# Designing a minibinder against a Chloroflexota retroviral aspartyl protease

The target is a retroviral aspartyl protease from Chloroflexota, or possibly one domain of it.

Target sequence: MGSFSTTVRVGNPAGGDTFEVEALVDTGASHSMFPTSLLDALHIARRSQFDGTLADGSEVSYWSGWALIGIDGEEATCRVIFGPEGDDSSVVGSTTLQMLMFKVDPVREVLEPTTRIRL

Starting binder sequence: QSERERRIRAMIRYFRRLLTTLQTLMLEAFDEANAGGDDEEEAAEFDDELEAFQTFAMEEMMRAVRRAA

Co-folded model of the target and the binder:
Amino acid sequence: MGSFSTTVRVGNPAGGDTFEVEALVDTGASHSMFPTSLLDALHIARRSQFDGTLADGSEVSYWSGWALIGIDGEEATCRVIFGPEGDDSSVVGSTTLQMLMFKVDPVREVLEPTTRIRL
Amino acid sequence: QSERERRIRAMIRYFRRLLTTLQTLMLEAFDEANAGGDDEEEAAEFDDELEAFQTFAMEEMMRAVRRAA
Repeated sequence: MGSFSTTVRVGNPAGGDTFEVEALVDTGASHSMFPTSLLDALHIARRSQFDGTLADGSEVSYWSGWALIGIDGEEATCRVIFGPEGDDSSVVGSTTLQMLMFKVDPVREVLEPTTRIRL
Repeated sequence: QSERERRIRAMIRYFRRLLTTLQTLMLEAFDEANAGGDDEEEAAEFDDELEAFQTFAMEEMMRAVRRAA
């Protein structure tokens, strides 16, 4: 079951310009991650740090903040991680998908709304 | 069916918009109350609680919508 990418709009919850980026949909990640330079350009404040463990076992901390995240006409304020630079560095995690009420369709490799009526 | 689905999505979007507004106000109030402070521990604790509340509120709204459907 593979990962896929989607177009994500990222902005400051207080308003202003937004950027669109391609992000990997990865439900194994708890939080979305975007390049630090992108979040800085949006004036997202570094508020607190999450602890993490690198592949070599060393402990690291990542800055976190709050960003407005939009996918397919849905948007919400979500906690995000200041991540590495690069065109392929953006990730949409499970907490963002929950706030936007999407589920992953792994066969079609798309996001689907989760609010289906039970009738 | 698609009309009902549209209405349900609209309700949840409205709720989420209210949540986003509330969260922004709470963040601004916290930051104003701690202006000039450099207390990362208090910010981390506040943000942890805000995220937990956000998750809880959305889950409860989703549960209520599913039950009514």

All structures and outcomes here are model predictions, and none has been tested by experiment.

## Around the target's W66 and D51

The first variant mutates the binder with L27→M and E59→R. L27, on helix 1, rests against the target's W66, while E59, on helix 2, has no stable partner. Predicted affinity rises relative to the starting design, and this variant becomes the incumbent, the design to beat. M27 keeps W66 and also reaches the target's R47, perhaps because methionine is longer and more flexible. R59 shows no steady contact in this model, although that does not exclude a contribution.

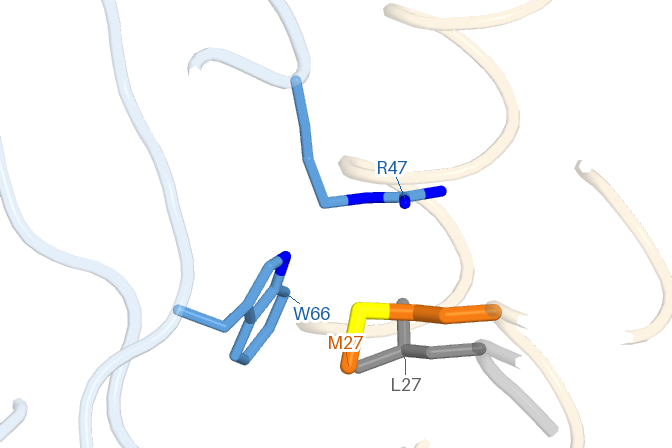
L27→M beside the target's R47 and W66, with the old side chain gray, the new one orange and target residues blue. Each close-up shows one of several predicted models, with close polar atoms joined by dashes; the text counts only contacts that most of the models share.

Next come T24→V and A44→R. T24 only brushes the target's P13, and A44 its S48 and R79. With both mutations, the binder is predicted to bind more tightly, so they are carried forward. V24 sits against the target's P13 and A14, a nonpolar loop surface that suits a methyl group in place of threonine's hydroxyl. R44 forms a salt bridge with the target's D51. Either could explain the gain.

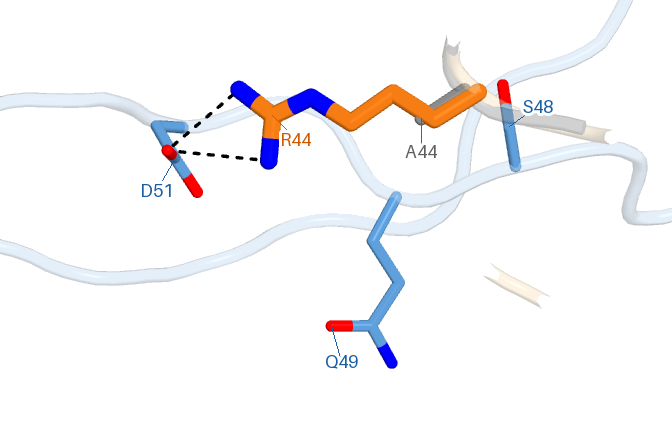
A44→R near the target's S48, Q49 and D51.

L50→Y and M58→W both enlarge side chains on helix 2. L50 touches the target's W66, and M58 lies among its M99, M101 and L119. Computationally, this variant binds far less favorably than the incumbent and is dropped. Y50 still meets W66, but W58 trades M101 and L119 for the target's Q98 and I117. A rigid ring may fit this patch less well than methionine, though the tyrosine could share the blame.

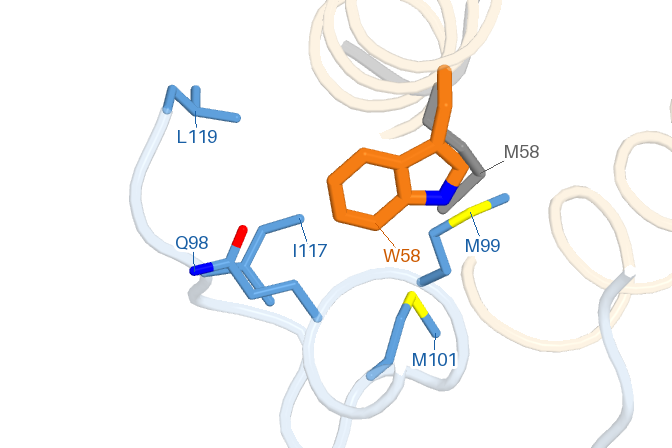
M58→W among the target's Q98, M99, M101, I117 and L119.

## The surfaces around the target's E74 and R79

The next variant pairs R9→A with E51→D. R9 forms a salt bridge with the target's E74, hydrogen-bonds to the backbone of its L100, M101 and T114, and leans on M101 and P113. E51 touches the target's H31, W66 and R79, with a hydrogen bond to H31 and a salt bridge to R79. Predicted affinity falls sharply, and the incumbent stays. D51 in the binder preserves glutamate's contacts, whereas A9 holds none. Losing the long side chain at position 9 is the more visible cause, but the shorter acid may also cost something.

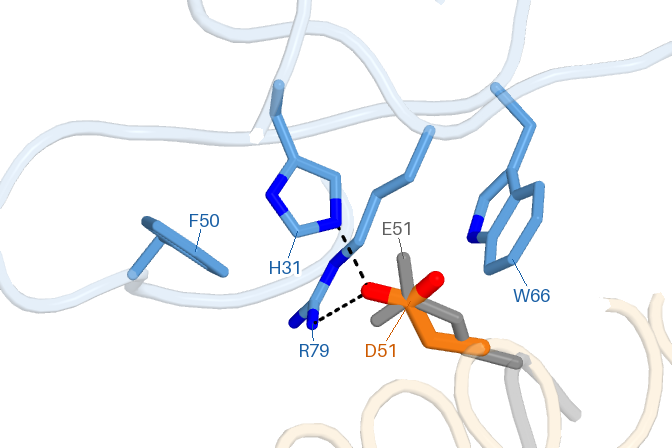
E51→D beside the target's H31, F50, W66 and R79.

I12→K and R17→M both change helix 1, where I12 lies against the target's M101 and R17 grazes its E75. With these mutations, the binder is expected to bind much more loosely, and neither is kept. K12 still touches M101, M17 finds no lasting partner, and the binder's R9 loses backbone hydrogen bonds to the target's L100 and M101. A charge placed against a nonpolar patch plausibly disturbs its neighbors.

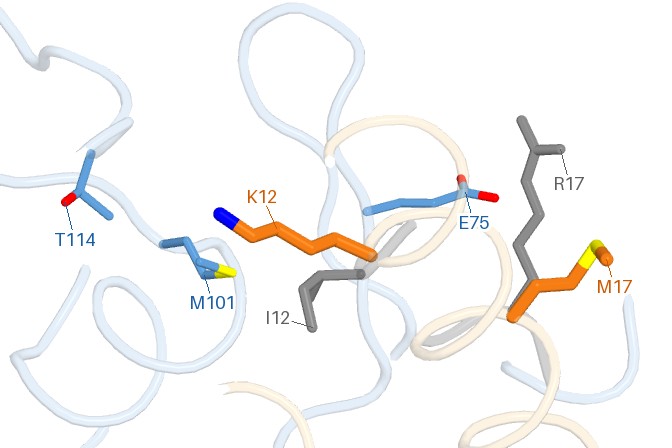
I12→K and R17→M near the target's E75, M101 and T114.

E51→R reverses the charge facing the target's R79, and M62→L alters a residue that touches the target's M101. Computationally, the variant binds comparably to the incumbent, which is retained. R51 keeps only the W66 contact and sits close to the like-charged R79, while L62 shifts to the target's I117. The contacts do not explain this tolerance. Either the salt bridge is worth little or the leucine compensates.

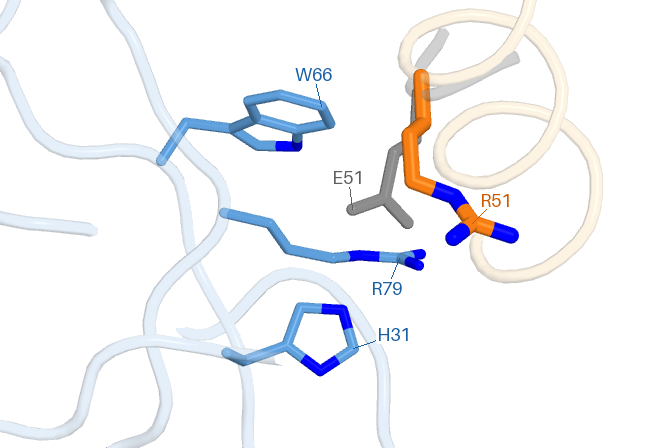
E51→R beside the target's H31, W66 and R79.

F30→R replaces a residue that scarcely reaches the target's R47, and E51→Q neutralizes the partner of its R79. Predicted affinity stays level, so the incumbent is unchanged. R30 remains peripheral, while Q51 hydrogen-bonds to the target's H31 and R79 and still touches W66. Together with the previous variant, this suggests that position 51 need not be negative.

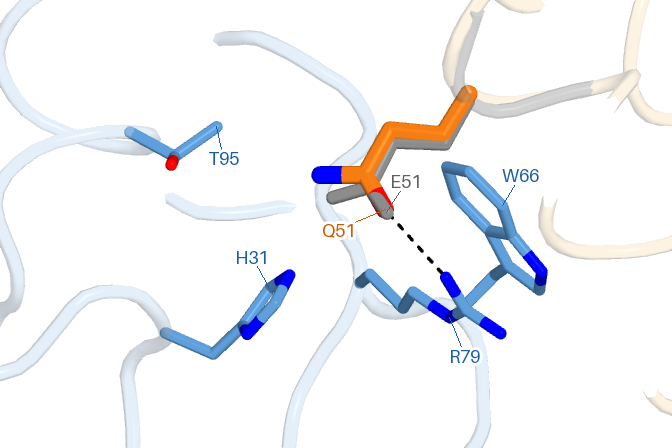
E51→Q with the target's H31, W66, R79 and T95.

R9→E and R16→N remove arginines that both pair with the target's E74. R16 also hydrogen-bonds to the backbone of the target's E75 and M99 and touches A76 and M99. With this pair, modelled binding is looser, and the variant is set aside. E9 turns to the target's T115, while N16 keeps A76 and the backbone bond to M99. Neither pairs with E74, so the loss probably reflects less positive charge and shorter reach around this acid.

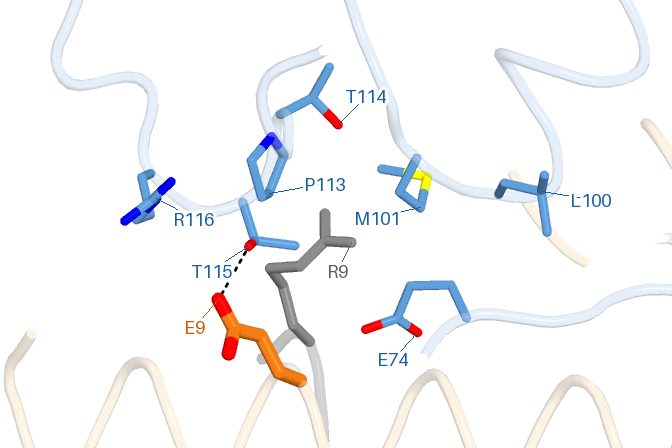
R9→E near the target's E74, L100, M101 and P113 through R116.

## The target's D51 rim and central M99 surface

R44→S and R59→E remove arginines from helix 2. R44 pairs with the target's D51, and in the incumbent R59 now touches the target's last residue, L119, and hydrogen-bonds to its backbone. Computationally, the variant binds less favorably and is discarded. S44 only skims the target's S48 and Q49, while E59 keeps the L119 contact without the hydrogen bond. Glutamate cannot donate that bond and may be repelled by the terminal carboxylate, although the lost salt bridge could matter too.

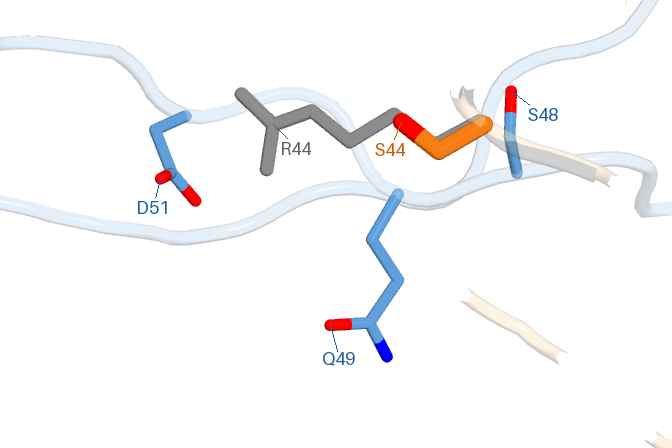
R44→S near the target's S48, Q49 and D51.

R17→E comes with Q54→P. R17 lies at the fringe by the target's E75, whereas Q54 hydrogen-bonds to the backbone of the target's T77 and rests on M99. Predicted affinity falls, and the incumbent holds. E17 makes no steady contact, and P54 loses the hydrogen bond and most of its contact with M99. Proline also tends to distort a helix, making it the likelier culprit.

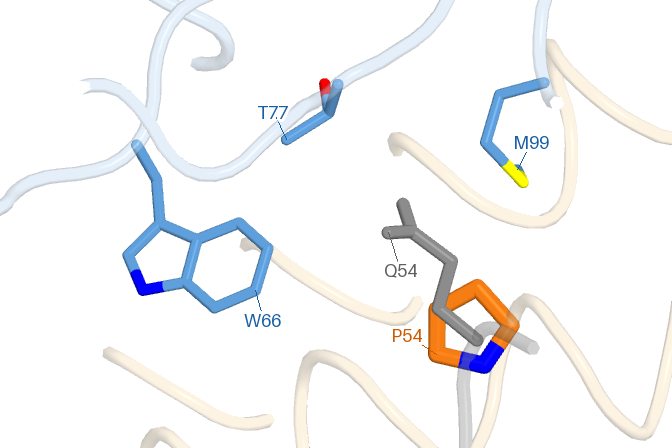
Q54→P near the target's W66, T77 and M99.

R16→E changes the arginine spanning the target's E74, E75, A76 and M99, and M62→R changes a neighbor of its M101. With both in place, the binder is predicted to bind more loosely, so neither is retained. R62 keeps M101 and adds a hydrogen bond to the backbone of the target's Q98, but E16 makes only glancing contacts. An acid is probably a poor partner for E74 and the nearby backbone carbonyls.

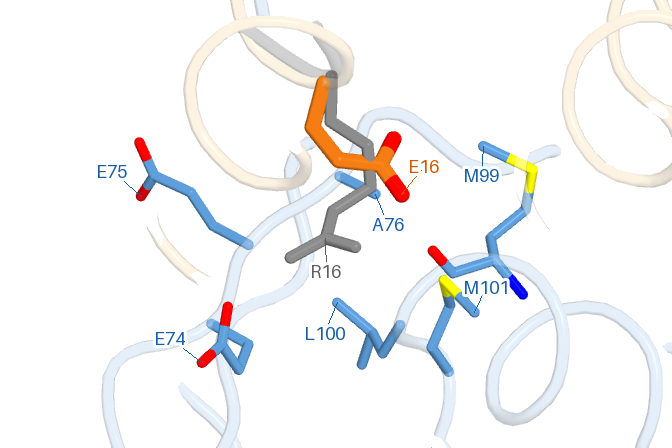
R16→E near the target's E74 through A76 and M99 through M101.

R13→Y and Q54→Y replace a salt-bridge partner of the target's E74 and the residue bonded to its T77 backbone. Computationally, this variant binds much less favorably and is rejected. Y13 has no stable partner, and Y54 touches the target's M99 without bonding to T77. The binder's R9 also loses its bridge to E74. The aromatic rings apparently cannot make up for these polar contacts, though their separate costs are unknown.

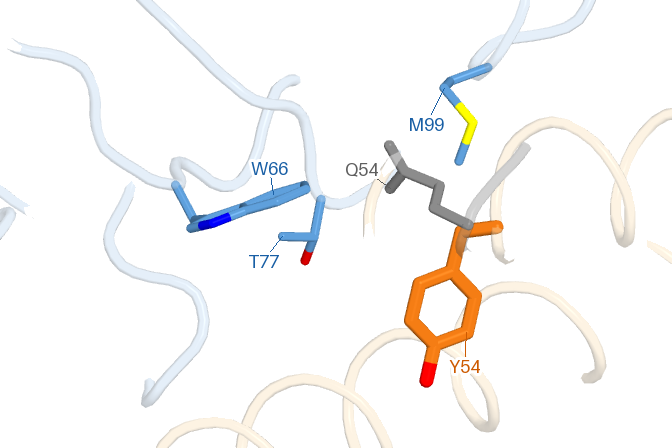
Q54→Y near the target's W66, T77 and M99.

## The target's M101 patch and C-terminal tail

T55→H and M62→V change helix 2 residues that touch the target's L119 and M101, respectively. Predicted affinity rises, and this variant becomes the incumbent. H55 keeps L119 and adds the target's T95, while V62 keeps M101 and adds I117. The binder's M58 also gains I117, and its R66 settles against the target's R116. A compact valine may let the tail lie closer, but the histidine's extra reach could matter as much.

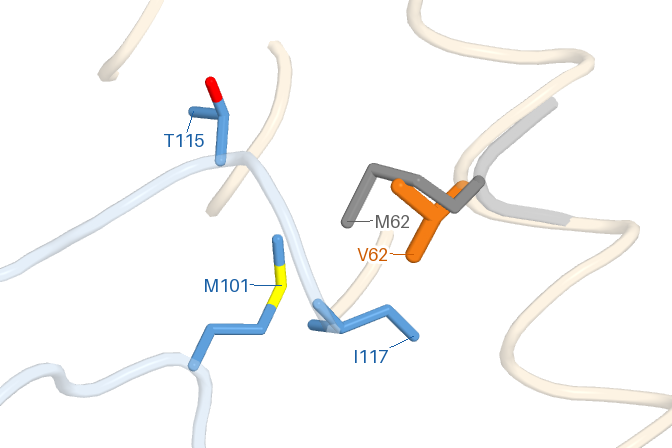
M62→V beside the target's M101, T115 and I117.

R9→F and H55→Q follow. R9 links the target's E74 with M101, P113 and T114, and H55 touches its T95 and L119. With these mutations, the binder is expected to bind about as before, and the incumbent stays. Q55 retains only L119. F9 gives up the salt bridge and hydrogen bonds but lies against the target's E74, M101, P113, T114 and T115. Broad surface contact seems able to substitute for arginine's polar bonds, and neither alanine nor glutamate provided it.

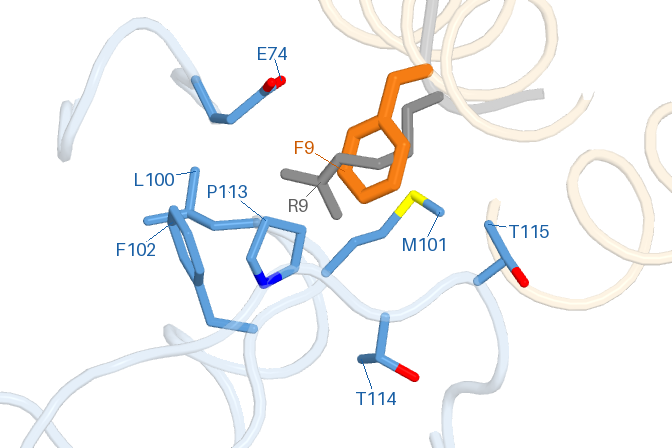
R9→F among the target's E74, L100 through F102 and P113 through T115.

E51→D returns, now with R66→L. E51 contacts the target's H31, W66 and R79, while the binder's R66 hydrogen-bonds to the target's T115 and rests against R116 despite their like charges. Computationally, the variant binds less favorably and is dropped. The binder's D51 keeps W66 and the R79 bridge but loses H31, and L66 hardly reaches T115. The lost bonds to the tail may be responsible. However, both variants with aspartate at 51 fare poorly, so side-chain length there may count as well.

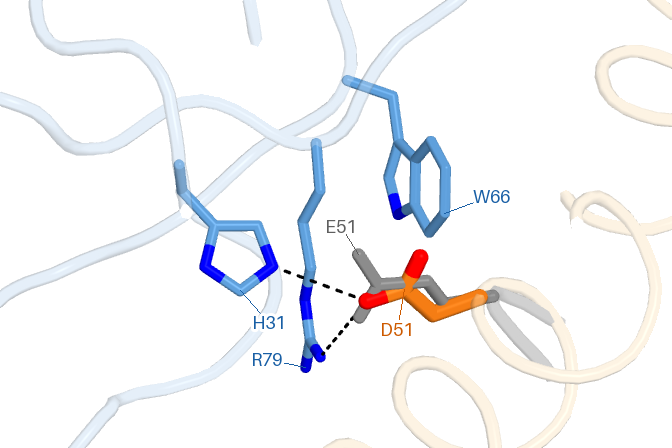
E51→D beside the target's H31, W66 and R79.

E5→D shortens a residue touching the target's T115, and M58→K alters one nestled among its M99, M101, I117 and L119. Predicted affinity falls, leaving the incumbent in place. D5 loses T115 and only grazes L119. K58 keeps both target methionines and bonds to the backbone of the target's Q98, but loses I117 and L119. As with tryptophan, coverage of this hydrophobic patch changes, and lysine probably adds the cost of partly burying a charge.

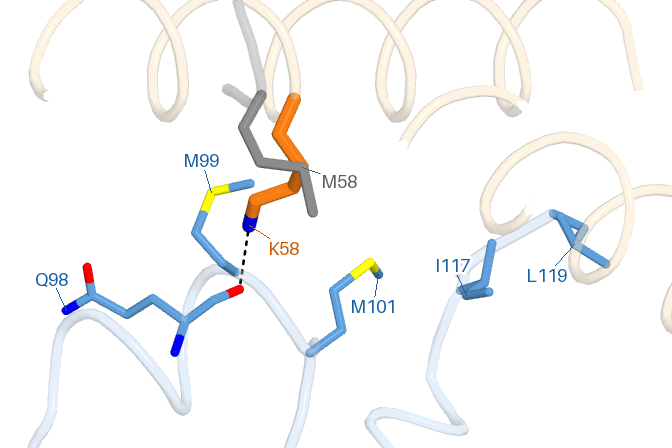
M58→K among the target's Q98, M99, M101, I117 and L119.

## The flanks near the target's R47 and T115

M27→L and R59→E restore starting residues. M27 touches the target's R47 and W66, and R59 holds its L119. With both reversions, modelled binding is looser, so they are not kept. L27 now reaches both R47 and W66, which weakens the idea that methionine's reach explains the earlier gain. E59 moves to the target's I117 and loses the bond to L119. Both variants that restore this glutamate lose ground, pointing toward position 59 without isolating it.

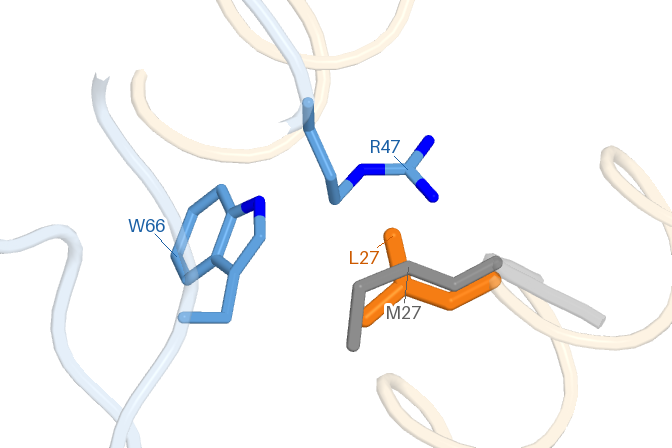
M27→L beside the target's R47 and W66.

E5→L and R44→K change the residues meeting the target's T115 and D51, respectively. Computationally, the variant binds comparably to the incumbent, which remains. L5 touches the target's P113 as well as T115, while K44 loses the salt bridge and only brushes the target's S48, Q49 and R79. The bridge may be dispensable, or the leucine may offset its loss.

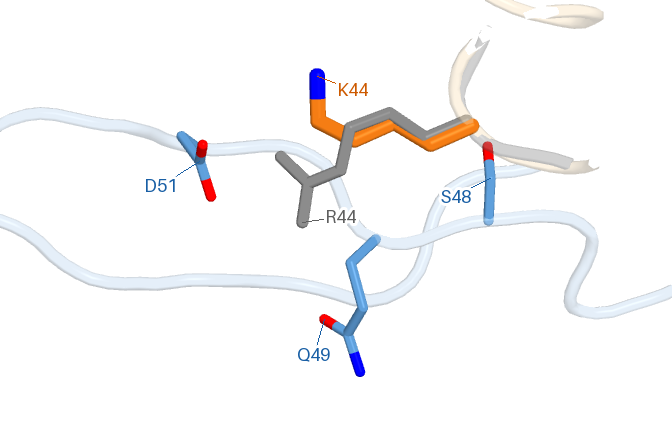
R44→K near the target's S48, Q49 and D51.

## What this target wants from a binder

The best design overall carries T24→V, L27→M, A44→R, T55→H, E59→R and M62→V. Its interface is modelled with confidence, and it is predicted to bind far better than the starting design.

Final binder sequence: QSERERRIRAMIRYFRRLLTTLQVLMMEAFDEANAGGDDEEEAREFDDELEAFQHFAMREMVRAVRRAA

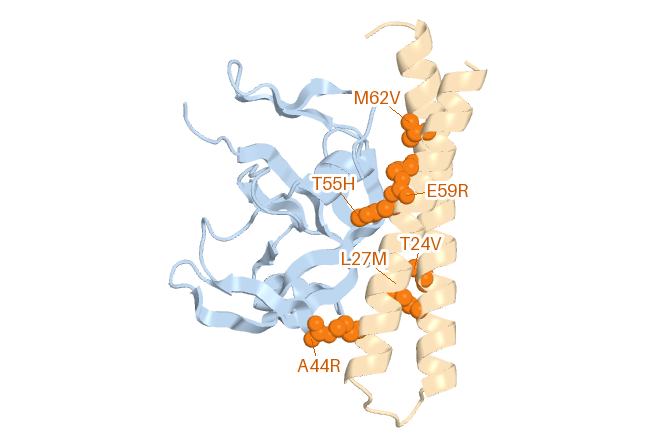
The final complex, with the target pale blue, the binder pale orange and side chains that differ from the start as orange spheres.

Because mutations came in pairs, preferences at single positions are inferences. The predictions favor nonpolar binder residues at 12, 58 and 62 over the target's M99, M101 and tail, with flexible methionine at 58 and compact valine at 62. They also favor valine at 24 against the target's P13 and A14, and histidine or perhaps glutamine at 55.

The favored polar contacts come from binder arginines at 13 and 16 for the target's E74, arginines at 59 and 66 for its tail, and glutamine at 54 for its T77 backbone. Binder position 9 suits a large residue, arginine or phenylalanine. Position 44 does well with arginine and tolerates lysine, while 51 accepts glutamate, glutamine or arginine. The binder's D31, D47 and D48 pair with the target's R47 and R79 but were never varied.

The predictions argue against lysine at binder positions 12 and 58, acids at 9, 16 and 59, and alanine at 9. Aspartate at 51, proline at 54, and bulky aromatics at 13, 50, 54 and 58 also appear only in variants predicted to bind less well.